Student: The target is a heavy metal transporter from Pseudomonadota: MFTLKVSGMTCGGCINAVTRAIQAQDSQAQVQVDLATQLVNLETRLSPELAAQLITDAGFPVSQ

The starting antibody Fv, with its heavy chain (HC) and light chain (LC) each numbered sequentially, is: VH: QVQLVQSGAEVKKPGASVKVSCKAFGYTFTDHVMHWVRQAPGQGLEWVGQILPIDGDTRYAQKFQGRVTMTRDTSISTAYMELSRLRSDDTAVYYCARANNSLNGALDSWGQGTMVTVSS VL: DIQMTQSPSSVSASVGDRVTIACQASQYVHNFLNWYQQRPGKAPQLLIYKVSSLHSGVPSRFSGSGSGTDFTLTINSLQPEDFATYYCQQADDIPFTFGGGTKLEIK

Backbone model:
Amino acid sequence: MFTLKVSGMTCGGCINAVTRAIQAQDSQAQVQVDLATQLVNLETRLSPELAAQLITDAGFPVSQ
Amino acid sequence: QVQLVQSGAEVKKPGASVKVSCKAFGYTFTDHVMHWVRQAPGQGLEWVGQILPIDGDTRYAQKFQGRVTMTRDTSISTAYMELSRLRSDDTAVYYCARANNSLNGALDSWGQGTMVTVSS
Amino acid sequence: DIQMTQSPSSVSASVGDRVTIACQASQYVHNFLNWYQQRPGKAPQLLIYKVSSLHSGVPSRFSGSGSGTDFTLTINSLQPEDFATYYCQQADDIPFTFGGGTKLEIK
Repeated sequence: MFTLKVSGMTCGGCINAVTRAIQAQDSQAQVQVDLATQLVNLETRLSPELAAQLITDAGFPVSQ
Repeated sequence: QVQLVQSGAEVKKPGASVKVSCKAFGYTFTDHVMHWVRQAPGQGLEWVGQILPIDGDTRYAQKFQGRVTMTRDTSISTAYMELSRLRSDDTAVYYCARANNSLNGALDSWGQGTMVTVSS
Repeated sequence: DIQMTQSPSSVSASVGDRVTIACQASQYVHNFLNWYQQRPGKAPQLLIYKVSSLHSGVPSRFSGSGSGTDFTLTINSLQPEDFATYYCQQADDIPFTFGGGTKLEIK
């Protein structure tokens, strides 16, 4: 499990987009998005670096 | 035990500004997005905007953009909404409401409302 | 903006009746669909979130269903305390929009 700081997530549509970006590469991934803190908690076989790239490519900048 | 307490009713003339406060009790203020929703007399609910207390980031409904400013003071767990250049159709009850991420972002606690009356 | 169309605008029913309230979104809102109850002179209160999940303390006679754009709130065995106005709300995209409300009157 690891956590990424993401920006630009304002709504339910953003949660779905982030979740789909990760689950397209790991269908078993568990994705928890917190709109108040802008944190994404991930339980996934993906590396933090790949997960961050996937979320960024979906339109949501990742800072850590 | 979660409670949002809003400032008292306001009567304003057209062209003035109003600032409504919303003090949060019973939870960690920075863990929840704060929303503002208004209701004109006899009408439905209208979303005004939101603020993320952790960093002050805001989003406003387009019709209020340029007239509304949402702020917060985390040291006293208080959110504010200021609406400028008031007109008669801004007459409404203004609610603050807390979003709960565990409830899919639903508004699980609401302030008592602040009546803002705009009349000449 | 996502428009939320709620019907009927009002309904009159007897204690014990089953009442359904419809809510239709102008575009897909996934499961970001909530229901609120507002009693006269009071702030709204969360009733159902995530289409069908009952908020803490909400009686089981309330249920929500639907998907995509079409959603329904159902009250089984209507009680006198259910006299209120009910609003659906989407939280899929900003601005977060509400239905026009359904006023439930008890005969």

Every structure and outcome we discuss is a computed prediction rather than a measurement.

Does HC G105L bring about stronger predicted binding than the starting design shows?

Tutor: Yes, much stronger binding is predicted. HC Gly105, in CDR-H3, has no lasting contact with the target, whereas leucine rests against target Cys11, Ile15 and Leu35. It probably fills an empty space over this hydrophobic patch. The variant becomes the parent sequence, on which the next trial builds.

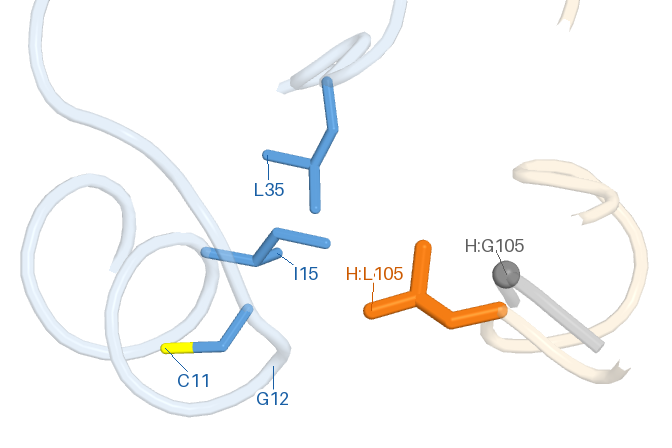
HC G105L is shown with the old residue in gray, the new one in orange, and target Cys11, Gly12, Ile15 and Leu35 in blue. In every panel, a dashed line is a polar contact in that particular model; a bond that most other predictions lack is treated as absent in the text.

Student: I only have budget for variants expected to improve binding. Does LC A91Y qualify?

Tutor: It doesn't; predicted binding drops sharply. LC Ala91, in CDR-L3, shares a backbone hydrogen bond with target Gly12. With tyrosine, the antibody cannot be placed reliably on the target, perhaps because the ring lacks room where the backbones meet.

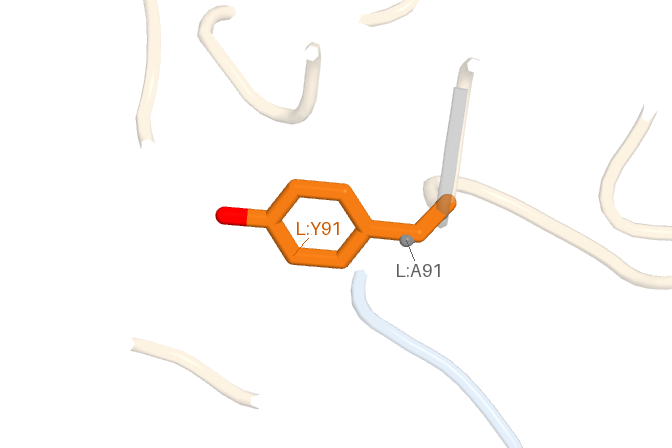
LC A91Y is overlaid on the pose of the parent sequence.

Student: Tell me whether the LC D92E variant gains or loses predicted affinity.

Tutor: It gains predicted affinity, and the change joins the parent sequence. Aspartate and glutamate at this CDR-L3 position make the same backbone hydrogen bond with target Gly13. Glutamate carries the same charge on a longer side chain, but the contacts don't explain the gain.

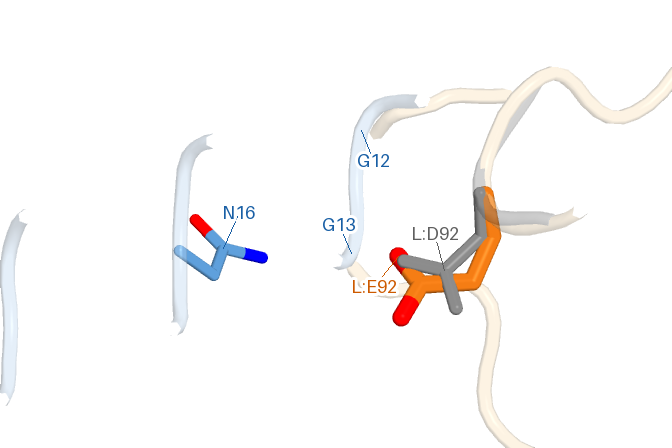
LC D92E appears beside target Gly12, Gly13 and Asn16.

Student: Is LC E92Y expected to bind more strongly than the parent sequence?

Tutor: No, modelled binding weakens. Tyrosine keeps the backbone bond and lies against target Gly12 and Gly13, while HC Gln50 gains a hydrogen bond to the backbone of target Thr10. Extra contacts need not make a better design, and losing the negative charge may outweigh them here.

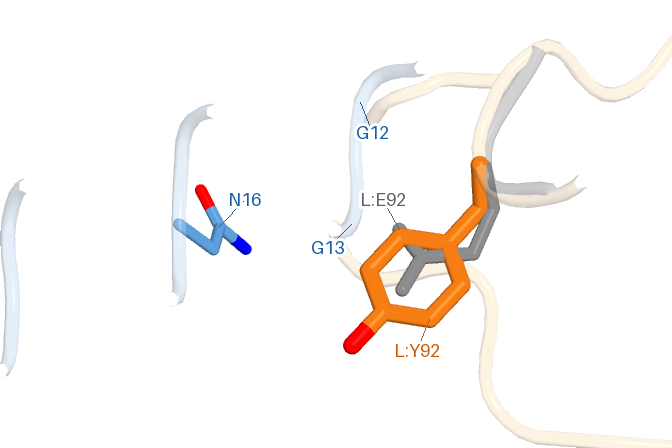
LC E92Y is drawn with target Gly12, Gly13 and Asn16.

Student: Does LC A91G qualify for my budget?

Tutor: It doesn't; predicted binding goes down. The backbone bond with target Gly12 survives, so the contacts offer no explanation. Removing alanine's methyl group may leave CDR-L3 more flexible and less ready to meet the target.

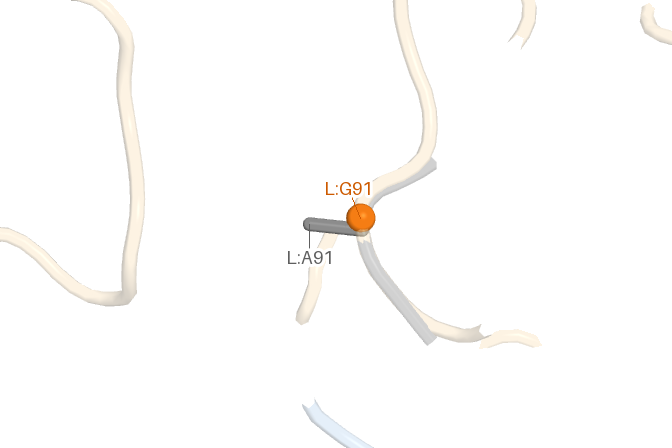
LC A91G is seen close up.

Student: Do HC N101G and LC A91N together gain or lose predicted affinity?

Tutor: They lose a great deal of predicted affinity. In the parent sequence, HC Asn101 of CDR-H3 hydrogen-bonds to the backbone of target Val33 and Leu35 and touches Asp34, while LC Ala91 bonds with target Gly12. The variant has no trustworthy bound arrangement. Glycine removes an amide suited to bonding with exposed backbone, but this trial cannot divide the blame.

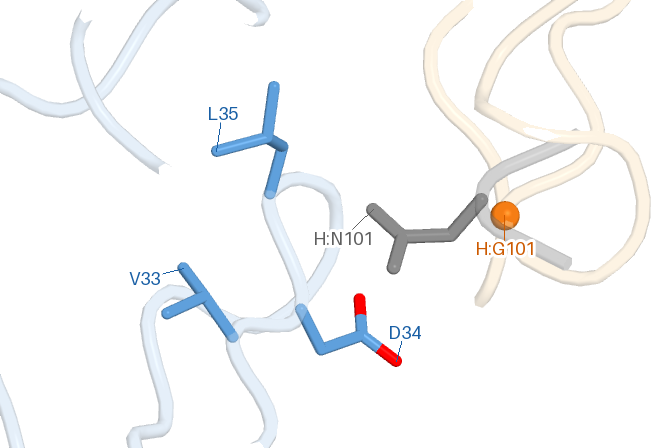
HC N101G is overlaid on the pose of the parent sequence, with target Val33, Asp34 and Leu35.

Student: Does pairing LC H30D with LC F32W bring about stronger predicted binding?

Tutor: Yes, stronger binding is predicted. In CDR-L1, His30 only grazes target Asn16 and Arg20, whereas aspartate hydrogen-bonds to Asn16. LC Phe32 lies against target Gly12 and Ile15. Tryptophan keeps those contacts, reaches Asn16 and hydrogen-bonds to the Gly12 backbone, presumably through the ring NH that phenylalanine lacks. Either change could be responsible, and both enter the parent sequence.

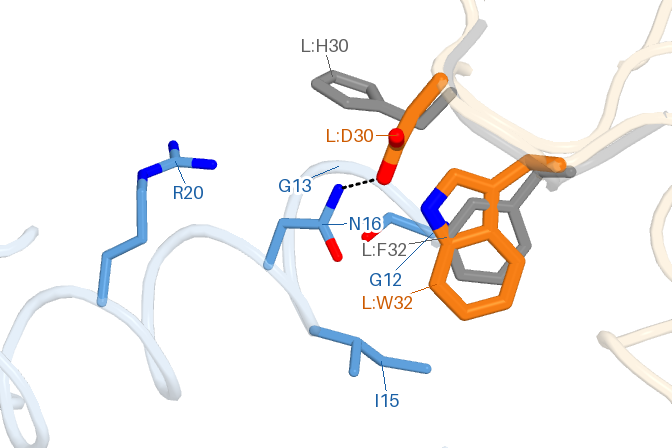
LC H30D and LC F32W appear with target Gly12, Gly13, Ile15, Asn16 and Arg20.

Student: On this new parent sequence, does LC A91Y earn a place in my budget?

Tutor: It doesn't; computed binding falls steeply. This time tyrosine retains alanine's backbone bond with target Gly12, so the contacts don't account for the loss. Crowding within the antibody is one possibility.

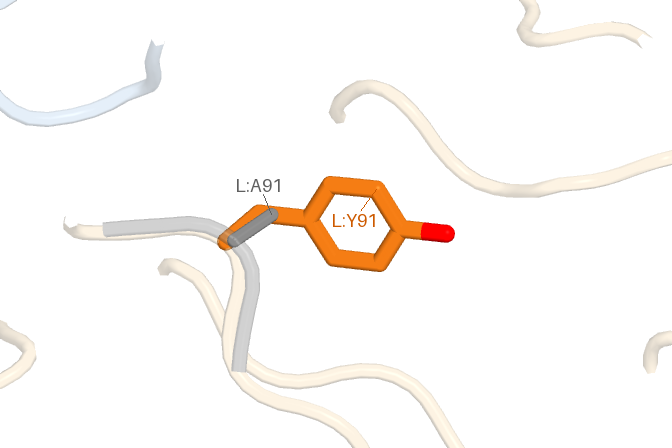
The close-up shows LC A91Y.

Student: Tell me whether HC I54K with LC E92Q gains or loses predicted affinity.

Tutor: It loses predicted affinity by a wide margin. HC Ile54, in CDR-H2, rests on target Thr37, while lysine instead puts a positive charge near target Lys5. LC Gln92 keeps the backbone bond with target Gly13 and adds one with Gly12, and HC Asn101 loses touch with target Asp34. Repulsion between the lysines is plausible, but removing glutamate's charge may also matter.

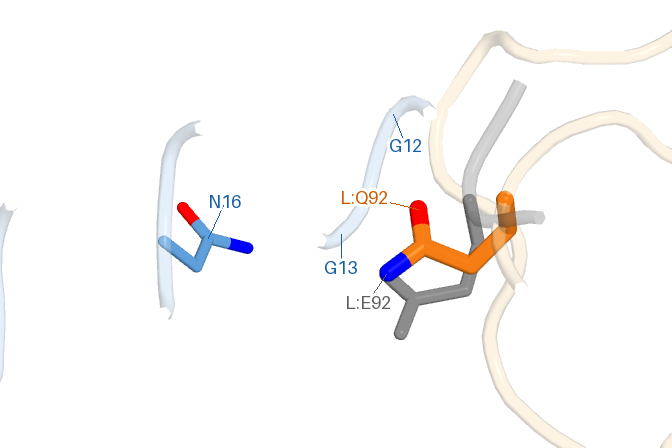
LC E92Q is shown near target Gly12, Gly13 and Asn16.

Student: Does HC V33F with LC E92Q strengthen predicted binding?

Tutor: No, it is predicted to weaken greatly. HC Val33, in CDR-H1, touches target Leu35 and Ala36, but phenylalanine touches only Leu35. HC Leu52 picks up target Ala36, yet HC Ile54 leaves target Thr37, and HC Asn101 loses its bond to target Val33 and its contact with Asp34. LC Gln92 keeps its backbone bond. The ring may wedge the surfaces apart, though neither change is tested alone.

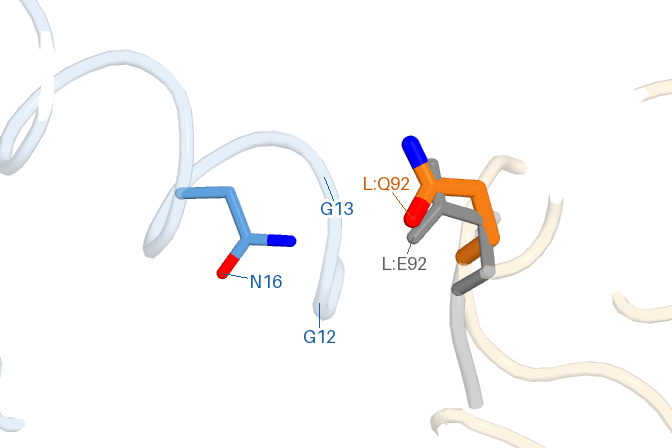
Target Gly12, Gly13 and Asn16 accompany LC E92Q.

Student: Is HC L52F worth some of my budget?

Tutor: It isn't; predicted binding declines. HC Leu52, in CDR-H2, sits against target Gln38, and phenylalanine trades that for Thr10 and Leu35. Both side chains are hydrophobic, so leucine's shape probably fits better.

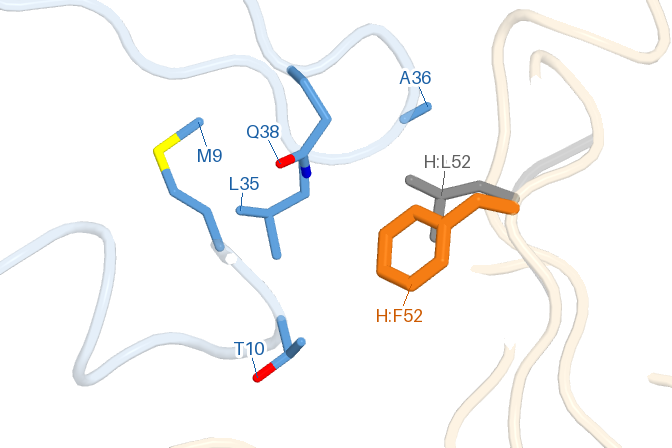
HC L52F is drawn with target Met9, Thr10, Leu35, Ala36 and Gln38.

Student: Does HC L52S gain or lose predicted affinity?

Tutor: A large loss is predicted. Serine replaces the contact with target Gln38 with a hydrogen bond to the Ala36 backbone. Meanwhile, HC Ile54 parts from target Thr37, and LC Ile94 from target Thr10. A small polar group apparently cannot substitute for leucine's nonpolar bulk.

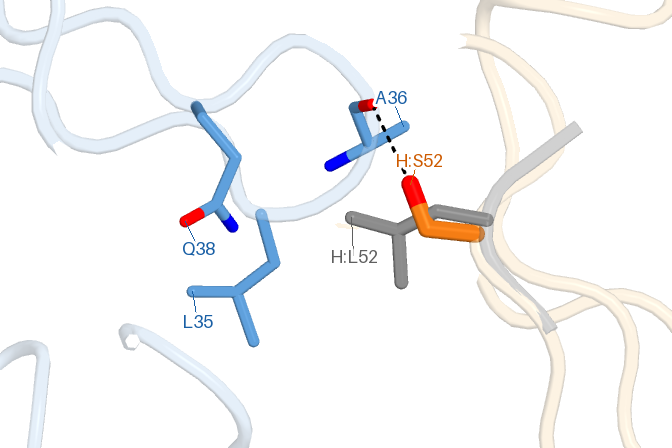
HC L52S appears beside target Leu35, Ala36 and Gln38.

Student: Is LC A91N alone expected to bind more strongly than the parent sequence?

Tutor: No, predicted binding is far weaker. Alanine allows the backbone bond with target Gly12, but asparagine yields no dependable complex to inspect. This site probably needs a small side chain. The result also means that the earlier paired trial cannot establish what HC N101G costs.

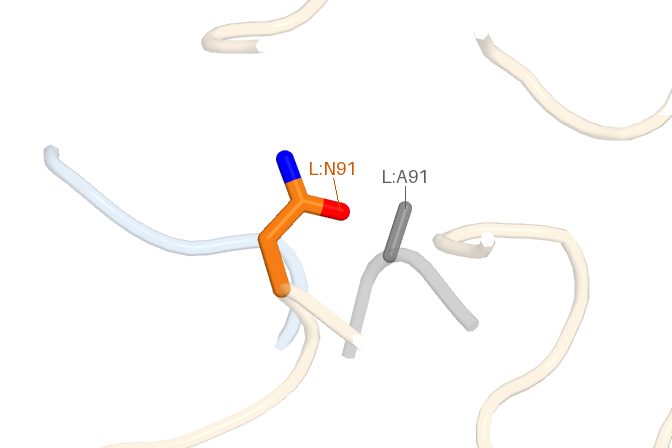
LC A91N is viewed at close range.

Student: Does LC I94N qualify for my budget?

Tutor: It doesn't; predicted binding is about flat. In CDR-L3, isoleucine leans on target Thr10, while asparagine hydrogen-bonds to it. HC Gln50 gains a bond to that threonine's backbone, and HC Ile54 loses target Thr37. Threonine has both a methyl and a hydroxyl, which may let it accept either partner. The parent sequence keeps isoleucine.

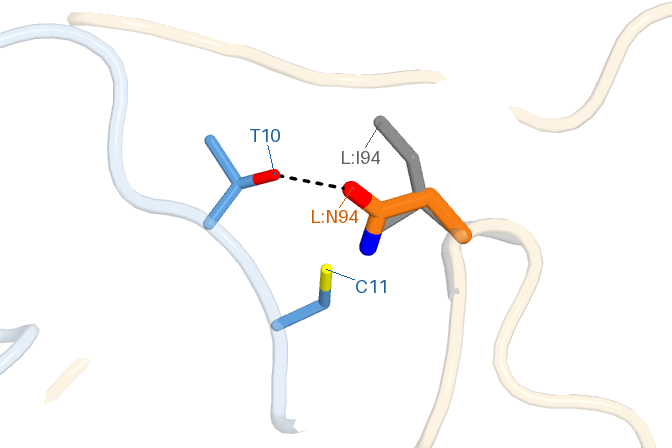
LC I94N is shown with target Thr10 and Cys11.

Student: Tell me whether HC L105I gains or loses predicted affinity.

Tutor: It loses predicted affinity. Isoleucine still touches target Cys11 and Leu35 but misses Ile15. HC Asn101 loses its hold on target Val33, Asp34 and Leu35, although LC Trp32 gains a hydrogen bond to target Asn16. Branching closer to the backbone may shift CDR-H3.

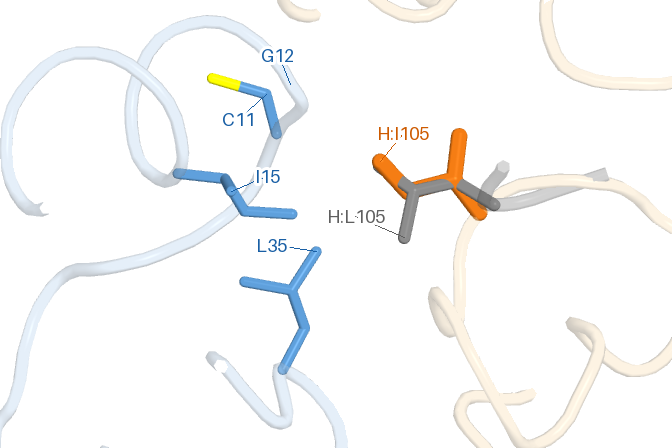
HC L105I appears among target Cys11, Gly12, Ile15 and Leu35.

Student: Does HC L105F bring about stronger predicted binding?

Tutor: No, modelled binding weakens severely. Phenylalanine keeps target Ile15 and Leu35 but swaps Cys11 for Asp34. As with isoleucine, HC Asn101 loses its contacts and LC Trp32 gains the bond to target Asn16. The ring seems too bulky to sit here without disturbing its own loop.

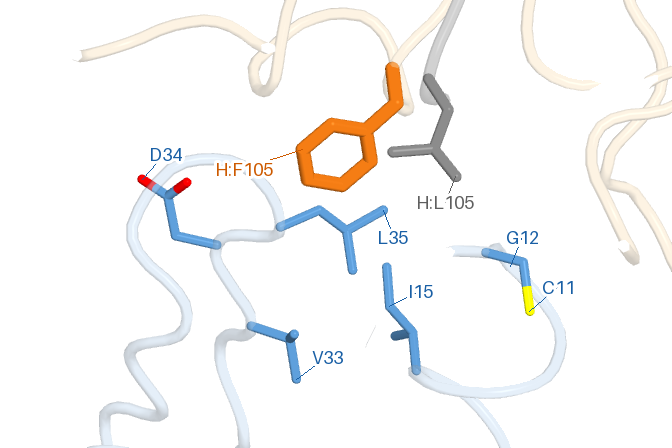
HC L105F is drawn with target Cys11, Gly12, Ile15, Val33, Asp34 and Leu35.

Student: Should my budget cover HC V33S with LC W32F?

Tutor: It shouldn't; predicted binding goes far down. HC Ser33 gives up valine's contact with target Leu35 and only brushes Ala36. LC Phe32 still touches target Gly12 and Ile15, but lacks tryptophan's hydrogen bond and its contact with Asn16. HC Leu105 also loses target Ile15. Both smaller side chains may loosen the fit, and their effects cannot be separated.

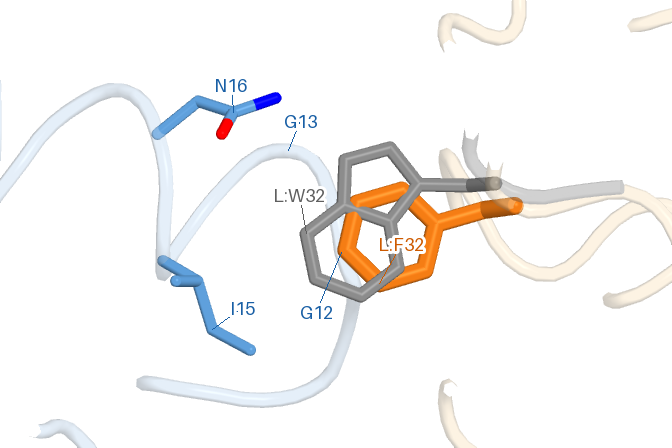
LC W32F is shown beside target Gly12, Gly13, Ile15 and Asn16.

Student: Which design comes out best overall?

Tutor: The one carrying HC G105L with LC H30D, F32W and D92E, which is predicted to bind far better than the start: VH: QVQLVQSGAEVKKPGASVKVSCKAFGYTFTDHVMHWVRQAPGQGLEWVGQILPIDGDTRYAQKFQGRVTMTRDTSISTAYMELSRLRSDDTAVYYCARANNSLNLALDSWGQGTMVTVSS VL: DIQMTQSPSSVSASVGDRVTIACQASQYVDNWLNWYQQRPGKAPQLLIYKVSSLHSGVPSRFSGSGSGTDFTLTINSLQPEDFATYYCQQAEDIPFTFGGGTKLEIK

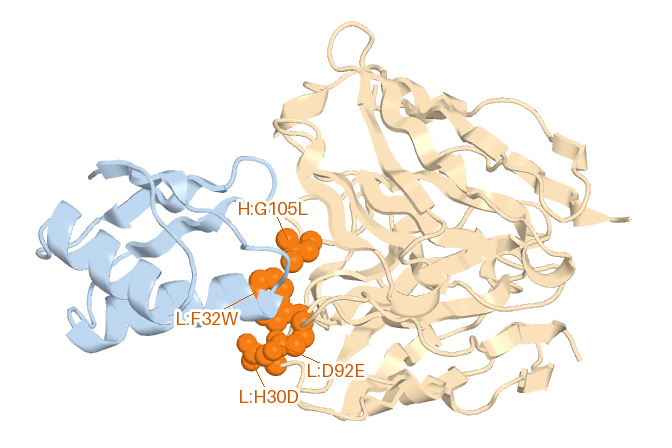
The final complex shows the target in pale blue and the antibody in pale orange, with side chains that differ from the start as orange spheres.

Student: What does this target want from a binder?

Tutor: The predictions favor closely fitted hydrophobic side chains, most clearly HC Leu105 against target Cys11, Ile15 and Leu35, and HC Leu52 against target Gln38. HC Val33, Ile54 and Asn101 also meet the target's stretch from Val33 to Thr37, with asparagine supplying hydrogen bonds, though each is changed only in a pair.

Along target Gly12 to Asn16, they favor a small alanine at LC 91, an acidic glutamate at LC 92, and the hydrogen-bonding combination of LC Asp30 and Trp32. LC 94 accepts isoleucine or asparagine. HC Arg59 and LC Phe96 touch target Thr10 and Cys11 respectively, but are untested.

The predictions disfavor aromatic rings at HC 52, HC 105 and LC 92, serine at HC 52, glycine or isoleucine at HC 105, and either enlarging or shrinking LC Ala91. Less certainly, they argue against a positive charge near target Lys5.